User: The target is a gelsolin-like domain-containing protein from a Candidatus Lokiarchaeota archaeon: MTEIEKSINIFLLDEDLEDFRKIEDLDDVINEKLNSRLVFLLCDPKNKIFWIWNGAKANVRMKFIASQKAPKIRDEYGIDFKIIGIDEDSEPSEFKDFLGLG

The starting minibinder is: SENYADHFSILKFMGFTDENAIRFLALEMAGKMDDRDLESFYDPFKGLSIEQVEDLIEFFEEKVKKGGPYKDFNKAMAKLLKFVLKKLKEEQ

Here is the predicted structure of the unmutated complex.
Amino acid sequence: MTEIEKSINIFLLDEDLEDFRKIEDLDDVINEKLNSRLVFLLCDPKNKIFWIWNGAKANVRMKFIASQKAPKIRDEYGIDFKIIGIDEDSEPSEFKDFLGLG
Amino acid sequence: SENYADHFSILKFMGFTDENAIRFLALEMAGKMDDRDLESFYDPFKGLSIEQVEDLIEFFEEKVKKGGPYKDFNKAMAKLLKFVLKKLKEEQ
Repeated sequence: MTEIEKSINIFLLDEDLEDFRKIEDLDDVINEKLNSRLVFLLCDPKNKIFWIWNGAKANVRMKFIASQKAPKIRDEYGIDFKIIGIDEDSEPSEFKDFLGLG
Repeated sequence: SENYADHFSILKFMGFTDENAIRFLALEMAGKMDDRDLESFYDPFKGLSIEQVEDLIEFFEEKVKKGGPYKDFNKAMAKLLKFVLKKLKEEQ
């Protein structure tokens, strides 16, 4: 029933609604879904991190919207999760390891 | 407060150093942020265009009008961005 370790909980920022929407059942290749014009929130339960991934072409206000809305989603998974914002093309090794890109 | 860690994370995401994020929040809580303080927080925003900064000011001012738990943080951010705008215009 529960497949905790086989899927990644990922959310897309809707700038007009100023809120995240959960993306249901992504296929195997998450890095092909990340888009330079968009902002995503990705749950990394192994490291207890919610990553805000900011596309290089996303409007700068989207960083602030994402930062202000991510805590509500984080709290549903655990208030002890850290929220870490990262920019496209400056992803830390921990994020690349999380997605299997390293 | 309960919002402190989240505000700290926002400032870090915007490019603040740990020291400056702590100092910004302390000054915001004290209500004592002058132009020298604002100058010290300029670097994360120096790469933005005037149009981008104007858009951010409107965003934060609208959030201040709506209120909510981030009201004081949004007010301080709007103040900082207005200083950034002034500085960017002086450099033109």

Where does it sit?

Expert: Mainly on the target's helical stretch from V60 to R74, and on strand residues including E18, I52, N54 and G85. All structures and outcomes here are computed, with no experiment behind them.

User: In binder helix 1, D6 touches target P71 and forms a salt bridge with R74, while F13 rests on I52, N54, K63, G85 and I86. I can only afford predicted improvements. Does D6Y with F13Y qualify?

Expert: No, predicted binding falls sharply, with no reliable pose. Losing the salt bridge or crowding the strands with a hydroxyl could explain it.

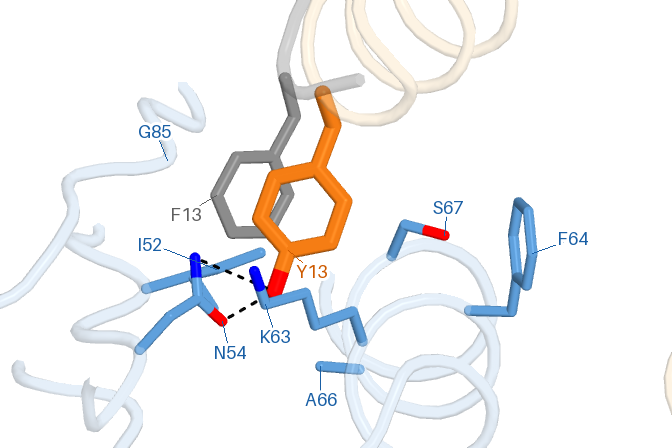
F13Y is shown near target I52, N54 and K63, with the old side chain gray, the new one orange and target residues blue. Each close-up shows one of several predicted models, with close polar atoms joined by dashes; the text follows the consensus of the predictions, so the two can differ.

User: Binder loop residue F45 grazes target F64, and helix 4's F59 lies against F64 and I65. Which way would F45A with F59Y move binding?

Expert: Steeply downward in the prediction, leaving the pose uncertain. Removing one ring and making another more polar may weaken hydrophobic packing.

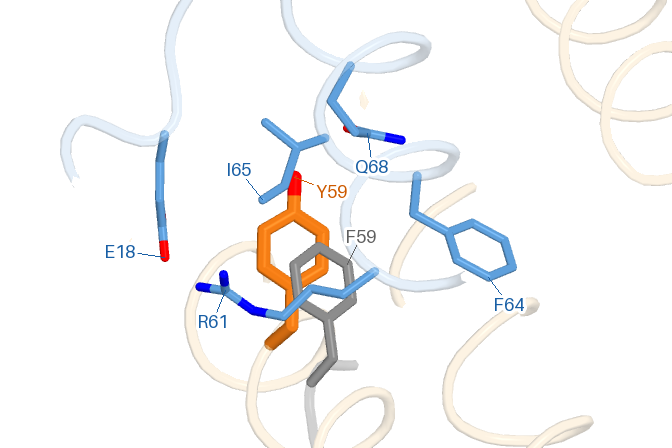
F59Y is shown beside target R61, F64 and I65.

User: In helix 1, S9 brushes target I83 and I10 contacts F64 and S67. Which should bind more tightly, S9M with I10Y or the starting design?

Expert: The starting design, by a wide predicted margin. The variant has no dependable placement, perhaps because of the added bulk.

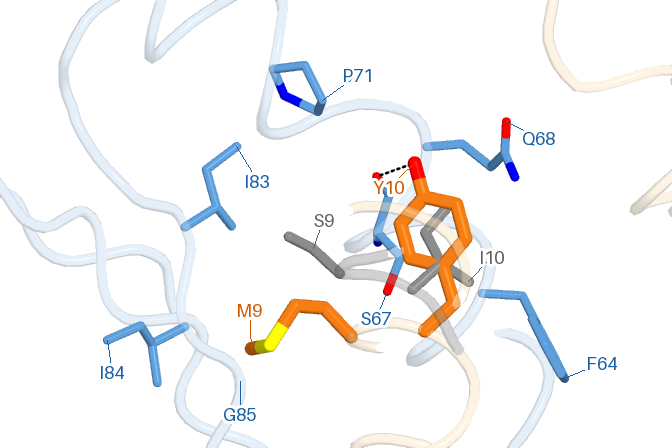
I10Y and S9M are shown near target F64, S67 and I83.

User: Loop residue Y70 leans on target Q68, and helix 5's L80 has no steady contact. True or false: Y70F with L80G weakens binding.

Expert: False, it is predicted to strengthen it, and this becomes the working design. F70 keeps Q68, and binder F45 and F73 settle against target F64. F59 leaves that ring, and D55 loses its salt bridge to target R61. Repacking may explain the gain, though neither mutation is isolated.

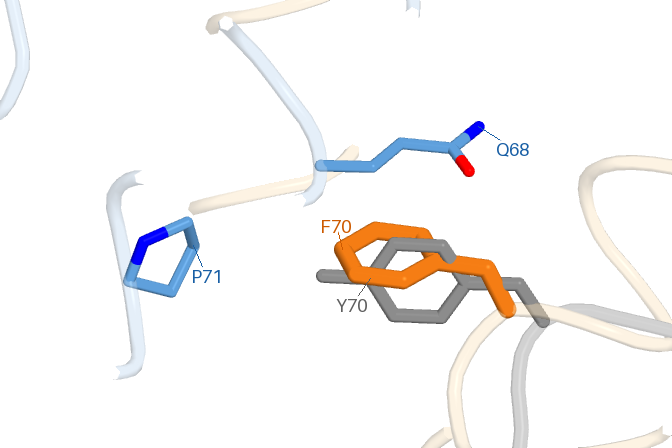
Y70F is shown beside target Q68 and P71.

User: S9 skims target I83, and helix 2's I22 has no lasting contact. Does S9N with I22K earn its place?

Expert: No, modelled binding drops. N9 hydrogen-bonds to the backbone of I83, but binder F73 loses target F64, possibly a poor trade.

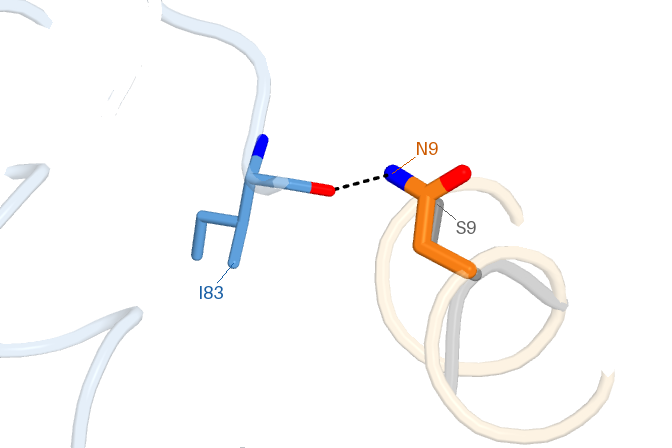
S9N is shown next to target I83.

User: I10 meets target F64 and S67, and F59 now rests on R61 and I65. Where would I10L with F59I take binding?

Expert: Far down, according to the prediction. L10 keeps only S67 and I59 loses steady contact. Despite new contacts elsewhere, binder L56, F70 and F73 each lose one. Shape seems to matter beyond hydrophobicity.

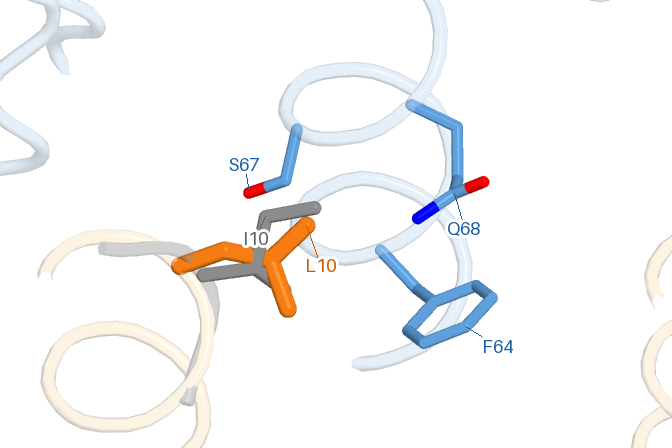
I10L is shown near target F64, S67 and Q68.

User: D6 pairs with target R74, and helix 5's F73 touches F64. Does D6S with F73Q beat the working design?

Expert: The working design is predicted to bind far better, and the variant has no convincing pose. It probably misses the charge, the ring or both.

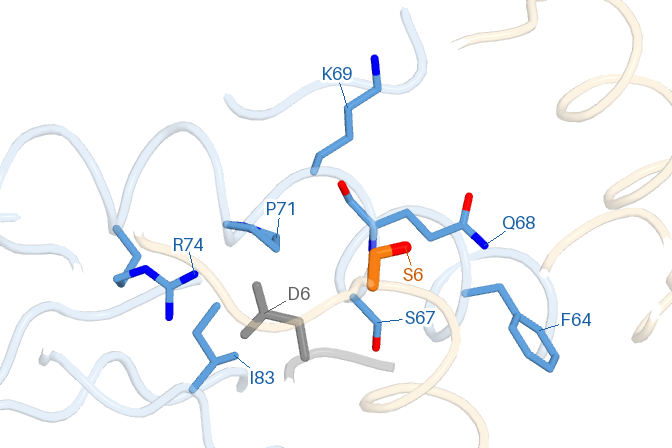
D6S, laid onto the earlier pose, is shown near target P71 and R74.

User: S9 lies at the edge of target I83, and F59 covers R61 and I65. True or false: S9K with F59L weakens binding.

Expert: True, greatly, in the prediction, and the pose is unresolved. Leucine may not fill the ring's space, though the lysine could also be responsible.

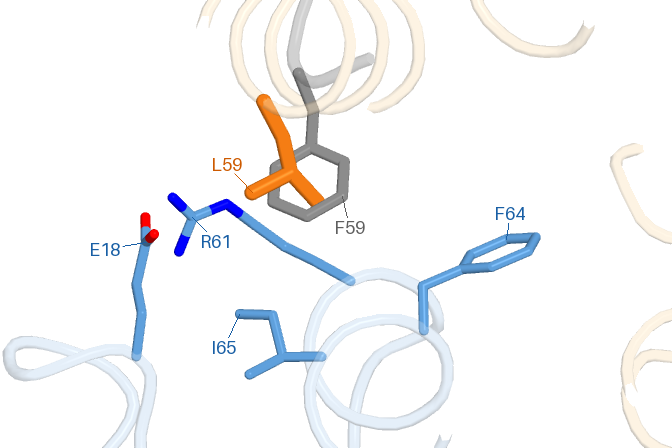
F59L is shown beside target R61 and I65.

User: I10 and F45 both contact target F64, and binder K63 in helix 4 forms a salt bridge with target E18. Is I10R with F45Y and K63T worth keeping?

Expert: No, computed binding plunges, with no trustworthy pose. Plausibly, polar groups disturb the packing while threonine forfeits the salt bridge.

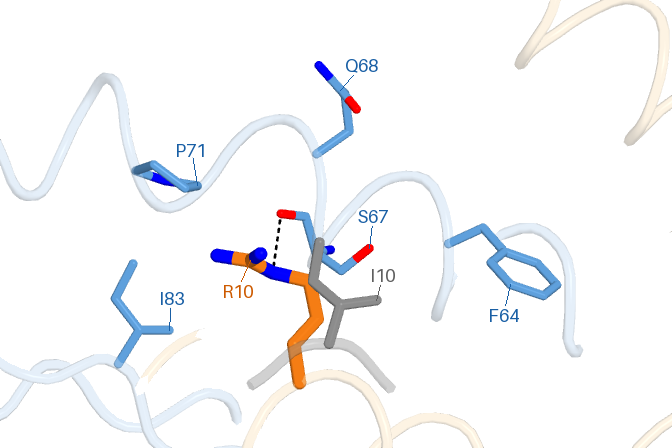
I10R is shown near target F64, S67 and Q68.

User: D6 pairs with target R74, F45 touches F64, and helix 5's N74 hydrogen-bonds to Q68. Which way does binding go with D6A, F45H and N74L?

Expert: Sharply down in the model, without a settled pose. Neither alanine nor leucine can keep those polar links, which may be why.

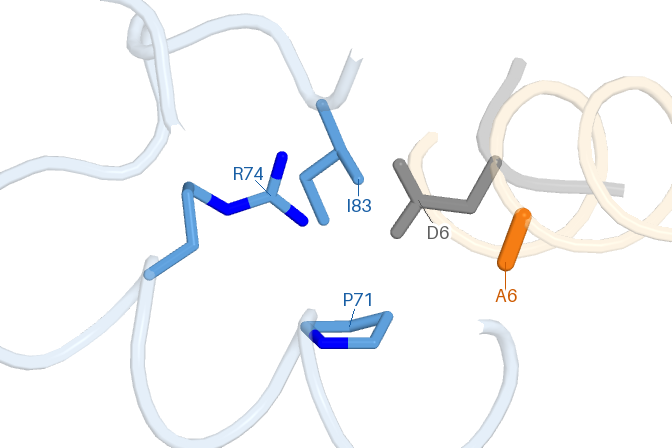
D6A, laid onto the earlier pose, is shown near target P71 and R74.

User: D6 sits by target P71 and R74, and helix 4's F60 meets F64. Which binds better, D6Y with F60Y or the working design?

Expert: The working design, by a large predicted gap. The variant cannot be placed reliably. The lost charge or a buried hydroxyl could be responsible.

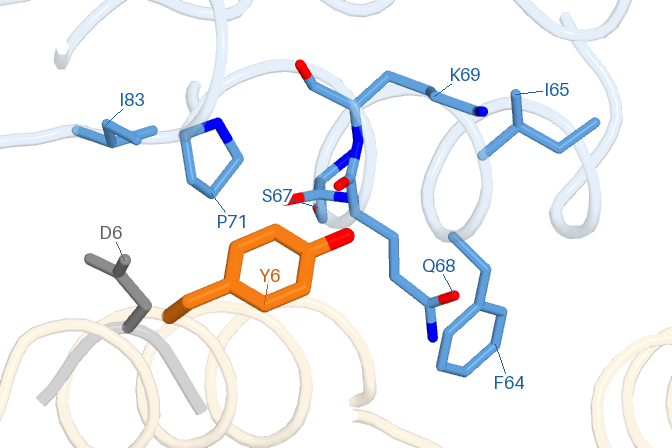
D6Y, laid onto the earlier pose, is shown near target Q68 and P71.

User: Helix 1's M14 lies against target K63 and F64, and F59 against R61 and I65. True or false: M14Q with F59V weakens binding.

Expert: True, predicted binding is much weaker and the pose unclear. Every F59 replacement so far accompanies a large loss, so I suspect the valine.

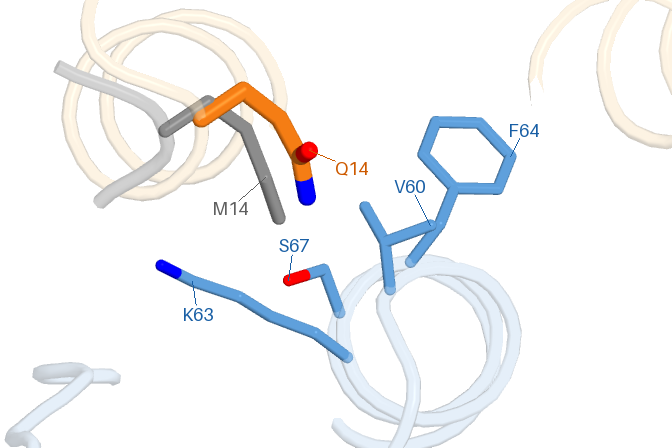
M14Q is shown near target V60, K63 and F64.

User: Binder K63 pairs with target E18, and F70 rests on Q68. Does K63E with F70D make the cut?

Expert: No, expected binding declines. E63 faces the like-charged E18, D70 hardly reaches Q68, and binder K66 nears target K69. Repulsion probably contributes, along with lost packing on target V60 and F64.

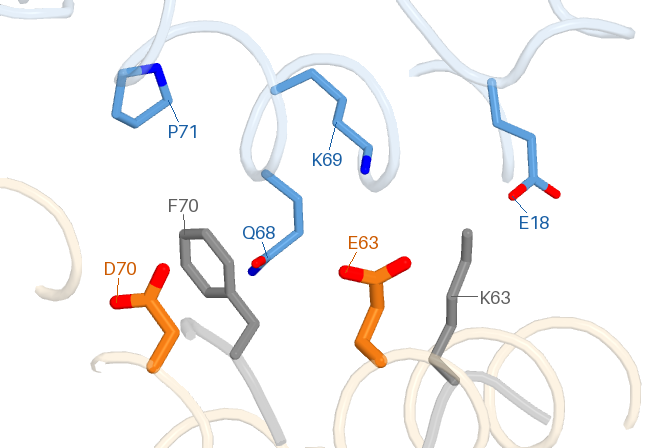
K63E and F70D are shown near target E18 and Q68.

User: S9 grazes target I83. F13 contacts I52, K63, G85 and I86, with a backbone hydrogen bond to K63, and M14 touches K63 and F64. Where do S9N, F13N and M14Q send binding?

Expert: Upward, as modelled, making this the working design. N9 still only grazes I83. N13 hydrogen-bonds to target N54 and the K63 backbone, and touches S67. Q14 hydrogen-bonds to the V60 backbone while retaining F64. Binder I10 gains target Q68, and F45 gains V60. Amides seem to suit this patch's polar groups, although credit belongs to the set.

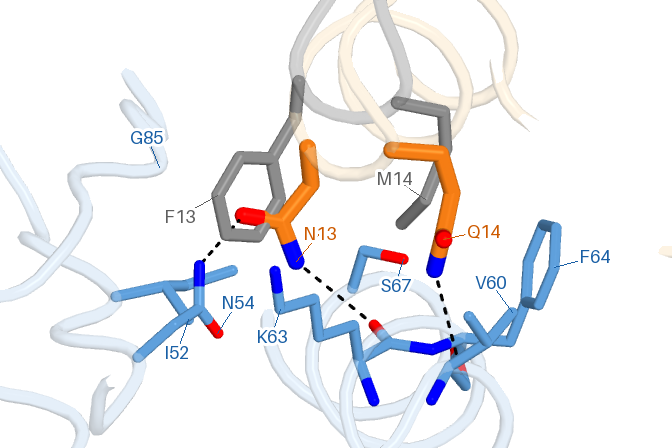
F13N and M14Q are shown near target N54, V60 and K63.

User: Helix 2's N20 and L27 have no steady target contact. How does N20D with L27N compare with the working design?

Expert: It is predicted to bind far less well, with no credible pose. Contacts don't explain this, though the binder's fold might suffer.

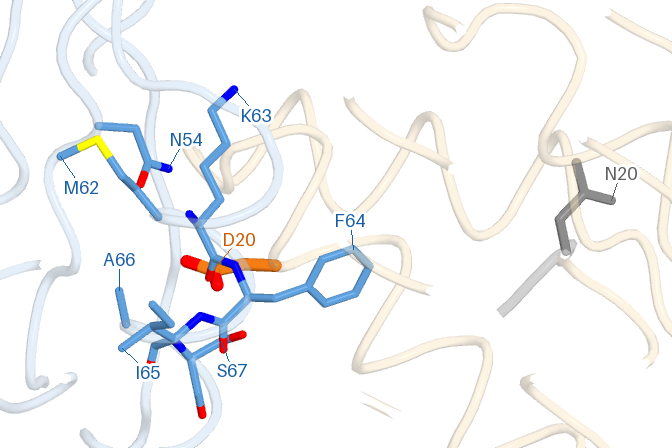
N20D, laid onto the earlier pose, is shown with target N54, K63 and F64.

User: D6 pairs with target R74, and helix 4's L56 contacts V60 and R61. True or false: D6E with L56I weakens binding.

Expert: True, the predicted loss is large and the pose doubtful. Charge and hydrophobicity are preserved, so length or branching may matter.

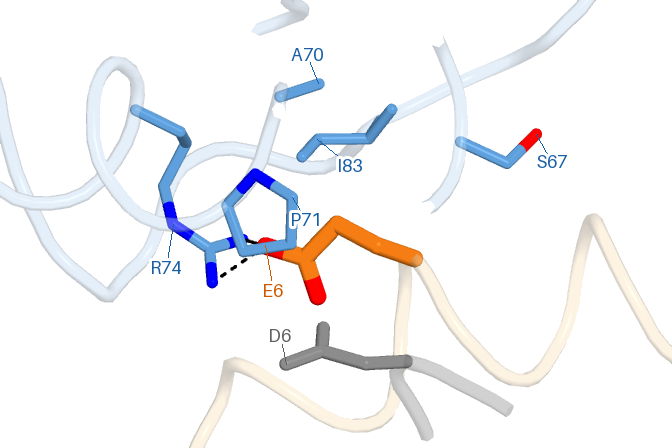
D6E is shown beside target P71 and R74.

User: E28 in helix 2, and D72 and F83 in helix 5, make no regular target contact. Does E28M with D72N and F83Y qualify as an improvement?

Expert: No, predicted binding falls a long way. The new residues also lack contacts, so the effect looks indirect. Binder Q14 and F45 lose their links to target V60, and F70 loses Q68, although L56 gains F64.

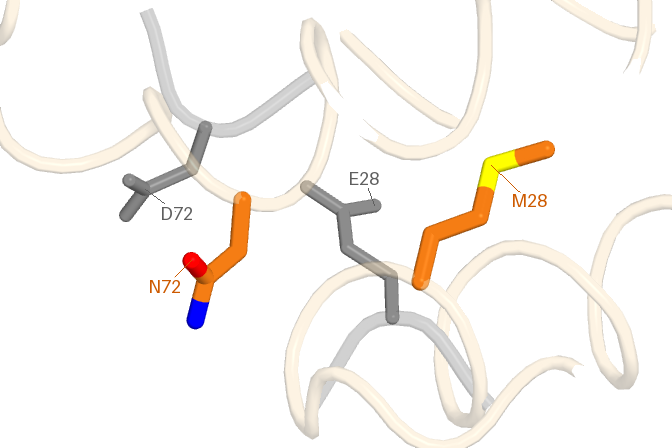
E28M and D72N are shown with no target residue close enough to draw.

User: Helix 5's L81 and E91 have no persistent contact either. Which way does L81F with E91A move binding?

Expert: Up, in the prediction, and both are kept. F81 reaches target F64, while A91 makes no steady contact. The added aromatic packing is the likelier cause, though it is not isolated.

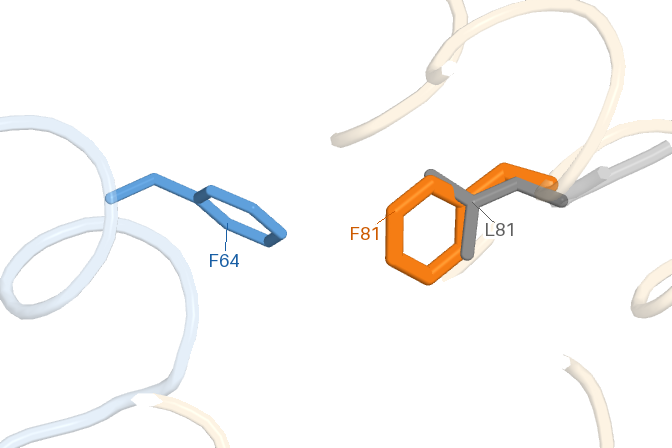
L81F is shown beside target F64.

User: Which design is best overall, and what does this target want?

Expert: The one carrying S9N, F13N, M14Q, Y70F, L80G, L81F and E91A, which has a confident modelled interface and is predicted to bind far better than the start: SENYADHFNILKNQGFTDENAIRFLALEMAGKMDDRDLESFYDPFKGLSIEQVEDLIEFFEEKVKKGGPFKDFNKAMAKGFKFVLKKLKEAQ

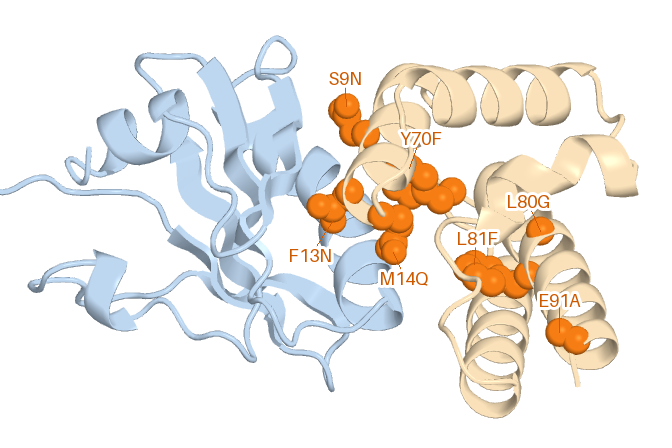
The final complex is shown with the target pale blue, the binder pale orange and the changed side chains as orange spheres.

The predictions favor surrounding target F64 with hydrophobic side chains, here binder I10, F45, F60, M77 and F81. Binder L48, L56 and F59 extend that packing over target V60, R61 and I65, and F70 covers Q68.

Around this they favor matched polar partners: aspartate at binder 6 for target R74, lysine at 63 for target E18, and amides at 13, 14 and 74 for target N54, the V60 backbone and Q68, respectively.

They disfavor an acid facing target E18, and replacing binder D6, I10, F45 or F59, even conservatively. Since mutations come in groups, these are patterns rather than proof about single positions. Residues without target contacts also call for care, as changing them can undo the predicted interface.